# A nanobody against a YafQ family toxin

The target is a type II toxin-antitoxin system YafQ family toxin from Levilactobacillus.

Target sequence: MTKIKIRQTRTFKRELKTLGKQHYPVSLIADCIQAIVTKDNAKKARIHDHALQGQWQGFREFHPARLQKHHGHYDGWIVIYQIDQSILTLTLVTTGSHDVLRIKKKSSF

Starting nanobody, numbered sequentially along the chain: DVQLQESGGGLVQAGGSLRLSCAASGSLSDMLTVGWWRQAPGKEREFVARIILTDYTDLADSVKGRFTISIDSAENTLALQMNRLKPEDTAVYYCFAALDDRYWGQGTQVTVSS

Here is the predicted structure of the unmutated complex.
Amino acid sequence: MTKIKIRQTRTFKRELKTLGKQHYPVSLIADCIQAIVTKDNAKKARIHDHALQGQWQGFREFHPARLQKHHGHYDGWIVIYQIDQSILTLTLVTTGSHDVLRIKKKSSF
Amino acid sequence: DVQLQESGGGLVQAGGSLRLSCAASGSLSDMLTVGWWRQAPGKEREFVARIILTDYTDLADSVKGRFTISIDSAENTLALQMNRLKPEDTAVYYCFAALDDRYWGQGTQVTVSS
């Protein structure tokens, strides 16, 4: 059985590099994605992995900082992603603050 | 399935350097995480260094400034450059890769004498 592929948009790569320079705990994204792809329901619930609505229909988001005991400064940090089961691909679309949803449009990706 | 094989371990005096290498049967660029963990006698396996999504490095505080991790995409190998080694770095070092499954190498012994 073919394993799921992980992709990143060019926008996501740029944004994550910026967040890393700002000392965000970007390594938590890997743990979150692993929880998603292995269907670890406890960790998925902890990071509030959920489907988005409205203009972001078909996309999902999670909060990486919620894997830590103290979410604190980074609790507003989200990752927006999409899974296409027909091609077994998870695409990391964009990341940043909750304002990402208000500023960006799904068609940009 | 991905198979991982470490090399480069050995005996070195404190202050010395070693370079570990890990050859992979599958593309490391397709992995979510690739990295190195280590296990000292009587201790649990602990994180040393990893590369996430091929671009983002993360190092344990105890090795920052001394160890460097890299992927050679052309040779499909993962390397750990270990400088200024200390006796407390003595451990079996394991190459690690993960996507939906987790893959471990068999380990390579690093021994740092004082």

All structures and changes in binding described here are computational predictions, and none has been checked by experiment.

## CDR1 and CDR2

Step 1 makes two CDR2 substitutions, L53I and Y56S, in the starting design, our first template. The variant is expected to be a much weaker binder. In the template, Leu53 rests against target Gln8 and Leu92, with its backbone hydrogen-bonded to Gln8, while Tyr56 covers target Leu16. The variant has no reliable placement on the target. Earlier branching at 53, loss of the ring at 56, or both may spoil the fit.

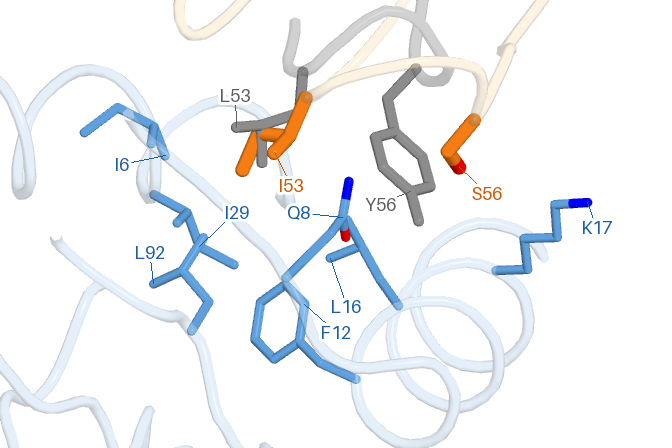
L53I and Y56S near target Gln8, Leu16 and Leu92, with old side chains gray, new ones orange and target residues blue. The close-ups each come from a single predicted structure, whose polar contacts are dashed; only those that persist from model to model count as bonds in the text.

Step 2 pairs T33N in CDR1 with D55Y in CDR2, and is predicted to destabilize the complex greatly. Binder Thr33 only grazes target Ala30, as Asp55 does target Gln8 and Lys13. These faint contacts do not explain so large an effect, and the variant's position is too uncertain to show new ones.

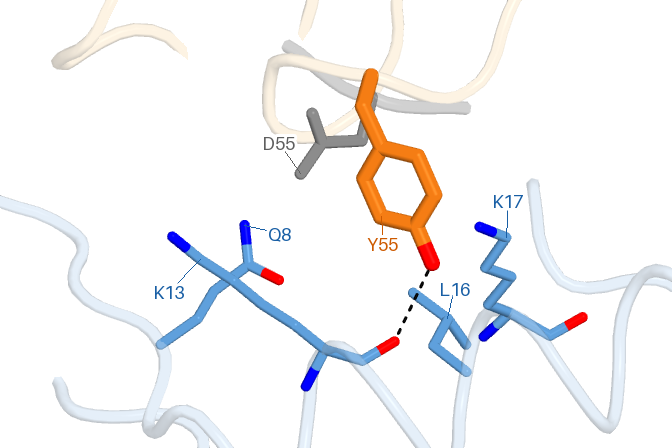
D55Y beside target Gln8, Lys13, Leu16 and Lys17.

Step 3, L32Y in CDR1 with L99I in CDR3, is expected to hurt. Binder Leu32 sits on a target helix at Ala30, Ile33 and Gln34. Tyrosine keeps these partners and adds target Ile6 and Val37. Meanwhile Ile99 gives up leucine's hold on target Ile6 and merely brushes Ile4 and Val37. Binder Tyr56 gains a hydrogen bond to the backbone of target Lys17, and binder Tyr103 loses one to target Lys3. The ring's wider reach may come at the expense of CDR3.

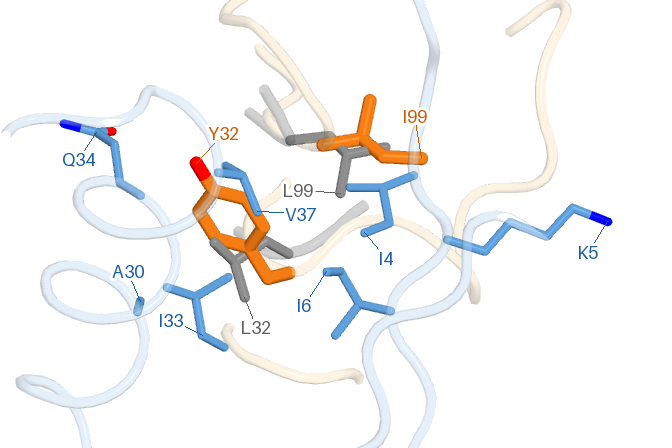
L32Y and L99I among target Ile4, Ile6, Ala30, Ile33, Gln34 and Val37.

In step 4, L32D comes with R102N in CDR3, and the design is expected to be a far weaker binder. It cannot be docked with confidence. Binder Arg102 has only a glancing contact with target Gln34 to lose, whereas aspartate at 32 would bring a charge onto a largely nonpolar patch. The cost of stripping water from that charge is a plausible cause, though the pair does not isolate it.

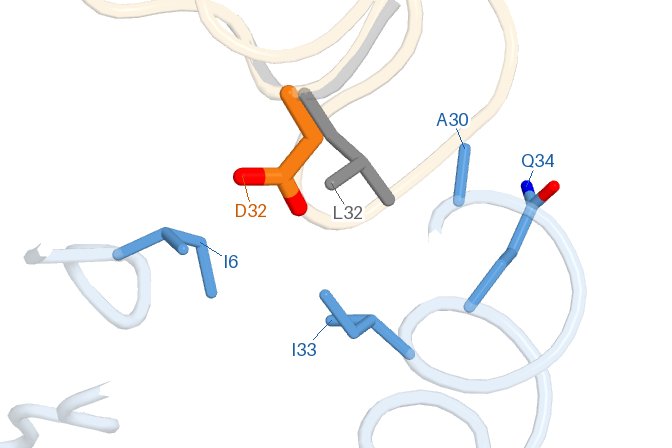
L32D laid onto the template's pose, with target Ile6, Ala30, Ile33 and Gln34.

Step 5 combines Y56F and D58T in CDR2, which together are predicted to destabilize the complex. Phe56 stays on target Leu16 and spreads to Lys17 and Val26. Thr58, however, loses the hydrogen bond and packing that aspartate has with target Ser27. Binder Leu32 picks up target Ile6, but both it and binder Ile52 leave target Ala30, suggesting a poorer seat on the helix.

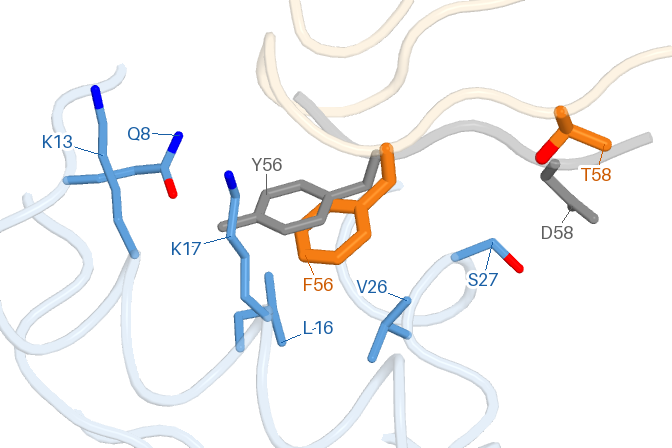
Y56F and D58T with target Leu16, Lys17, Val26 and Ser27.

Step 6 introduces L32F and, in CDR2, R50F. This is expected to hurt badly, and no dependable bound arrangement emerges. Binder Arg50 forms a salt bridge with target Asp31 that phenylalanine cannot replace, and a rigid ring at 32 may fit the helix less well than leucine. Either could be responsible.

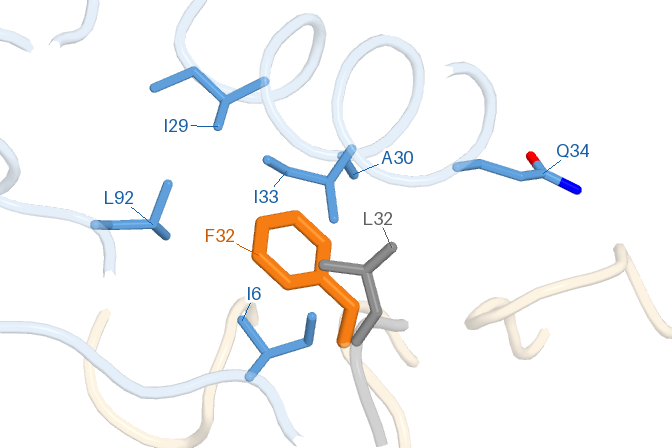
L32F near target Ile6, Ala30, Ile33 and Gln34.

## Around the target's N-terminal segment

Step 7 makes L99I and D101E in CDR3, giving what is expected to be a weaker binder. Position 99 moves from target Ile6 to Ile4, and the binder backbone at 99 and 100 gains hydrogen bonds to target Gln34. Glu101 keeps aspartate's charge but loses its salt bridge with target Lys3, so reach may matter as much as charge. Both variants carrying L99I fall behind, although neither tests it alone.

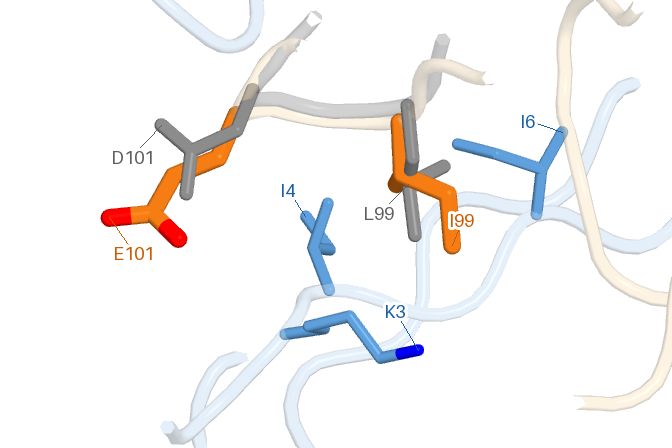
L99I and D101E beside target Lys3, Ile4 and Ile6.

With Y56Q and L99Y, step 8 is predicted to leave binding about the same. Gln56 still lies against target Leu16. Tyr99 keeps target Ile6, adds Lys3 and hydrogen-bonds to the backbone of Ile4, while its own backbone bonds to target Gln34. Elsewhere, binder Leu53 shifts its packing from target Gln8 to Ile29, Ile52 leaves target Ala30, and Tyr103 loses its bond to target Lys3. Gains and losses appear to cancel, and the template stays.

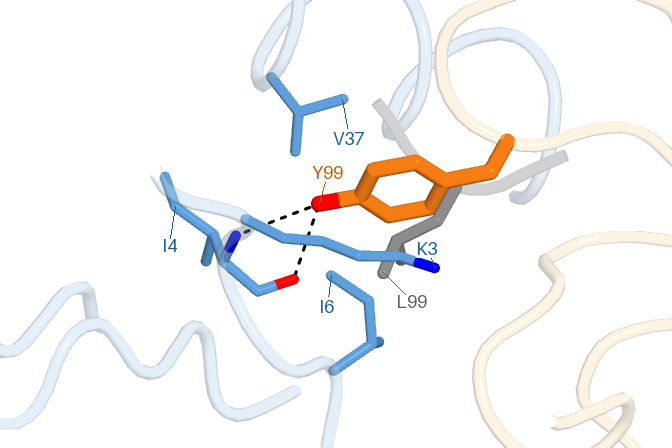
L99Y with target Lys3, Ile4, Ile6 and Val37.

Step 9 is a single CDR1 substitution, M31E, and it is predicted to destabilize the complex. Met31 has no lasting partner, whereas glutamate forms a salt bridge with target Lys3. Binder Leu99 also meets that lysine, but binder Tyr103 loses its hydrogen bond to it. Since Lys3 already pairs with binder Asp100 and Asp101, another acid may add more crowding of like charges than attraction.

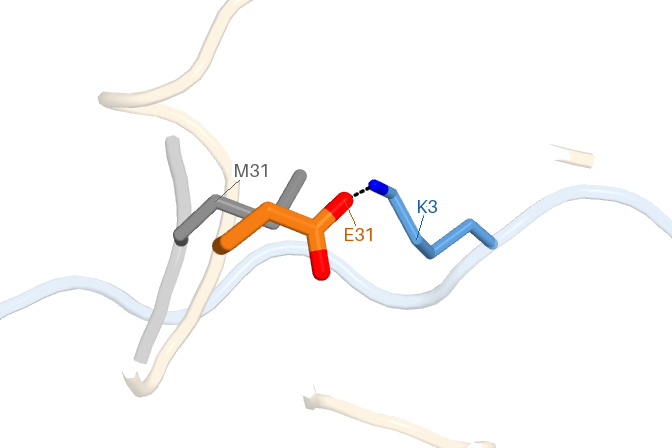
M31E next to target Lys3.

Step 10 joins L53W to L99Y and is expected to hurt severely. The variant finds no convincing position on the target. Because Tyr99 is tolerated in step 8, suspicion falls on tryptophan, which may be too bulky for leucine's place against target Gln8 and Leu92.

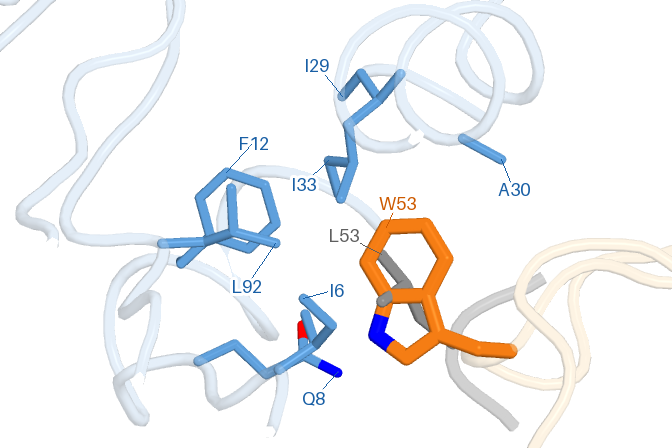
L53W among target Gln8, Phe12, Ile29, Ile33 and Leu92.

## The target's helices and the neighboring CDR3 contacts

In step 11, Y56F and R102K are expected to make little difference, and neither is kept. Phe56 again contacts target Leu16, Lys17 and Val26, while Lys102 drops arginine's faint contact with target Gln34. The hydroxyl of Tyr56 looks dispensable here, which makes D58T the likelier source of trouble in step 5.

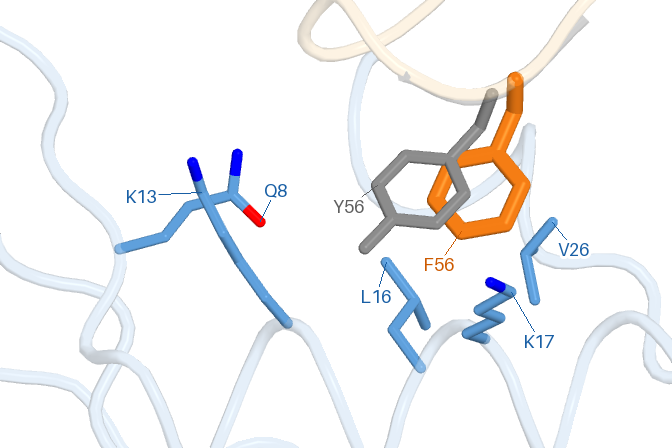
Y56F beside target Leu16, Lys17 and Val26.

Step 12, L32E with D58F, is predicted to destabilize the complex sharply. There is no trustworthy bound structure to inspect. As in step 4, an acid replaces the leucine facing target Ala30 and Ile33, supporting the idea that this patch disfavors charge. Phenylalanine at 58 also cannot hydrogen-bond to target Ser27 as aspartate does, so the blame may be shared.

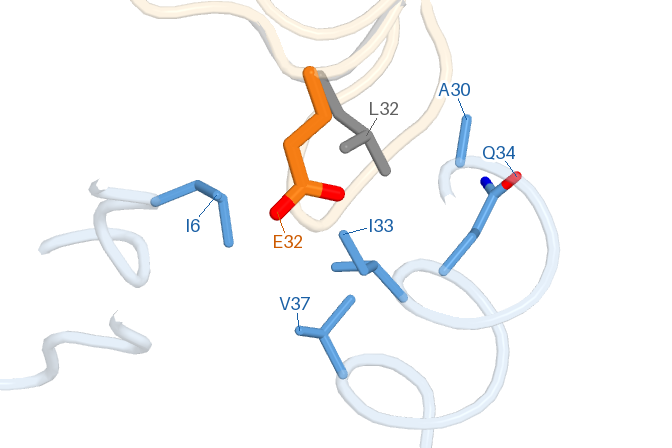
L32E laid onto the template's pose, with target Ile6, Ala30, Ile33, Gln34 and Val37.

Step 13 makes D30E in CDR1 and D100Q in CDR3. The variant is expected to be a stronger binder and becomes the template. Binder position 30 goes from having no stable contact to skimming target Lys3. Gln100 gives up aspartate's salt bridge with that lysine, hydrogen-bonds to the backbone of target Ile4, and lies against Ile4 and Val37. A longer, neutral side chain plausibly suits this partly nonpolar spot, though Glu30 may contribute too.

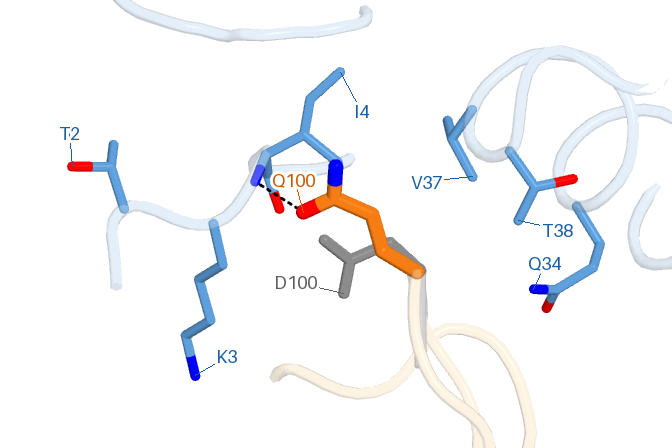
D100Q with target Lys3, Ile4, Gln34 and Val37.

Step 14 tries Y56E alone on the new template, and it is expected to hurt. Glutamate still touches target Leu16, and binder Asp55 gains a salt bridge with target Lys17, but binder Leu99 loses the contact it now has with target Ile4. Phenylalanine and glutamine each appear at 56 in a variant that holds level, so the difficulty may be a charge beside the target's leucine.

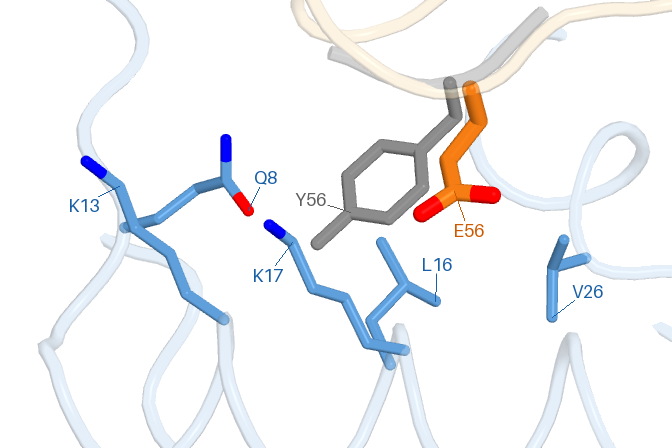
Y56E near target Lys13, Leu16, Lys17 and Val26.

Step 15 shortens a CDR2 side chain with I52V, which is predicted to stabilize the complex and is carried forward. Valine keeps both of isoleucine's partners, target Ser27 and Ala30. Next door, binder Leu53 shifts its packing from target Gln8 to Ile29, while binder Leu99 leaves target Ile4. The smaller residue may let CDR2 settle more comfortably on the helix. The same Leu53 shift occurs in step 8 without a net gain, so it is at most a partial explanation.

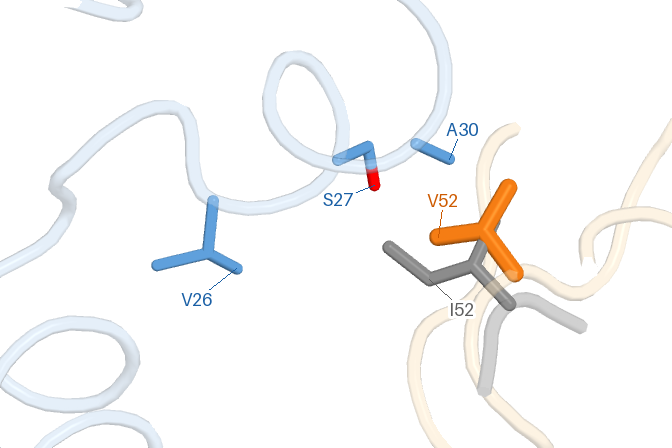
I52V beside target Val26, Ser27 and Ala30.

Step 16 brings T33S and R102N, a pair that is expected to help, and both enter the template. Ser33 loses threonine's marginal contact with target Ala30. Asn102 hydrogen-bonds to target Gln34, which arginine only brushes. Binder Leu32 also gains target Ile6, and Tyr56 gains target Lys17. The new bond, the room freed at 33, or both could account for the result. Asn102's presence here also points to L32D as the problem in step 4.

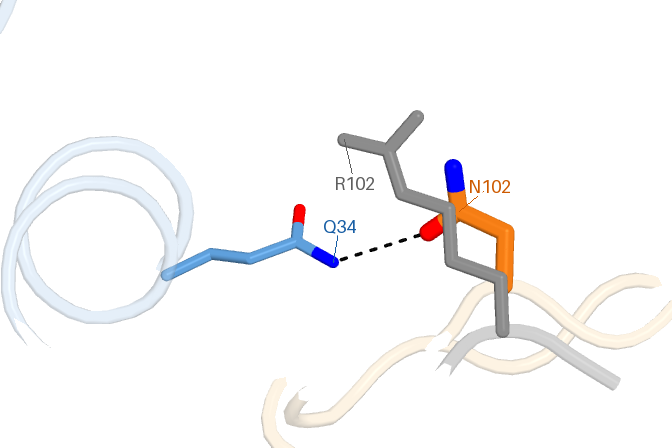
R102N next to target Gln34.

Step 17 preserves both charges with R50K and D58E. Binding is predicted to stay about level, so the template is unchanged. Lys50 loses arginine's salt bridge with target Asp31 and only just reaches Ser27. Glu58 hydrogen-bonds to target Ser27, which Asp58 by now simply rests against. One polar contact may be compensating for the other.

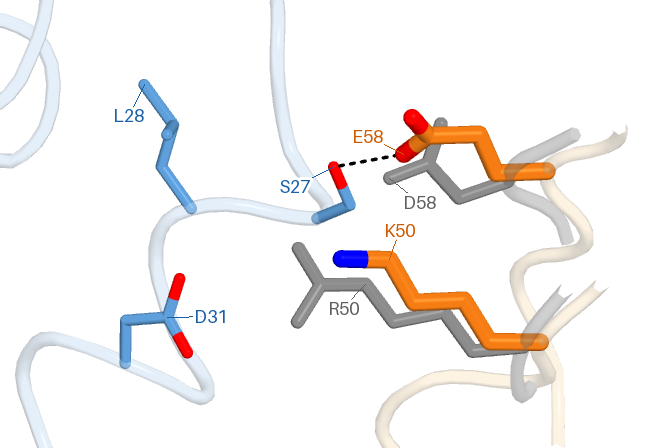
R50K and D58E with target Ser27, Leu28 and Asp31.

## The whole interface

The best design is the template from step 16, carrying D30E, T33S, I52V, D100Q and R102N. It is expected to be a much stronger binder than the starting nanobody, and its interface is modelled with confidence.

Final sequence: DVQLQESGGGLVQAGGSLRLSCAASGSLSEMLSVGWWRQAPGKEREFVARIVLTDYTDLADSVKGRFTISIDSAENTLALQMNRLKPEDTAVYYCFAALQDNYWGQGTQVTVSS

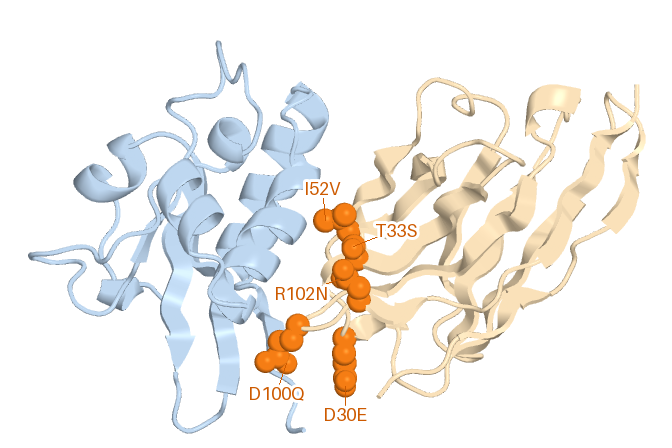
The final complex, with the target pale blue, the binder pale orange and side chains that differ from the start as orange spheres.

The predictions favor a nonpolar center of moderate size. Binder Leu32 covers target Ile6, Ala30, Ile33 and Gln34, and Leu53 meets target Ile29 and Leu92. At binder position 52, valine is preferred to isoleucine against target Ser27 and Ala30, the only gain traced to a single substitution. Position 56 suits an uncharged side chain, with an aromatic ring able to span target Leu16, Lys17 and Val26.

Around this center, they favor well-placed polar groups. In CDR3, Leu99 lies along target Lys3 and Ile4, accompanied by neutral amides: Gln100 bonds to the backbone of target Ile4, and Asn102 to target Gln34. In CDR2, Arg50 pairs with target Asp31 and Asp58 sits by target Ser27, though lysine and glutamate together do about as well.

The predictions argue against glutamate at binder positions 31 and 56. Less certainly, since these changes come in pairs, they also disfavor acids or rings at 32, isoleucine or tryptophan at 53, isoleucine at 99, and removing the charge at 50 or 58. An added salt bridge or a broader contact is not enough by itself to improve predicted binding, so each should be weighed against what its neighbors lose.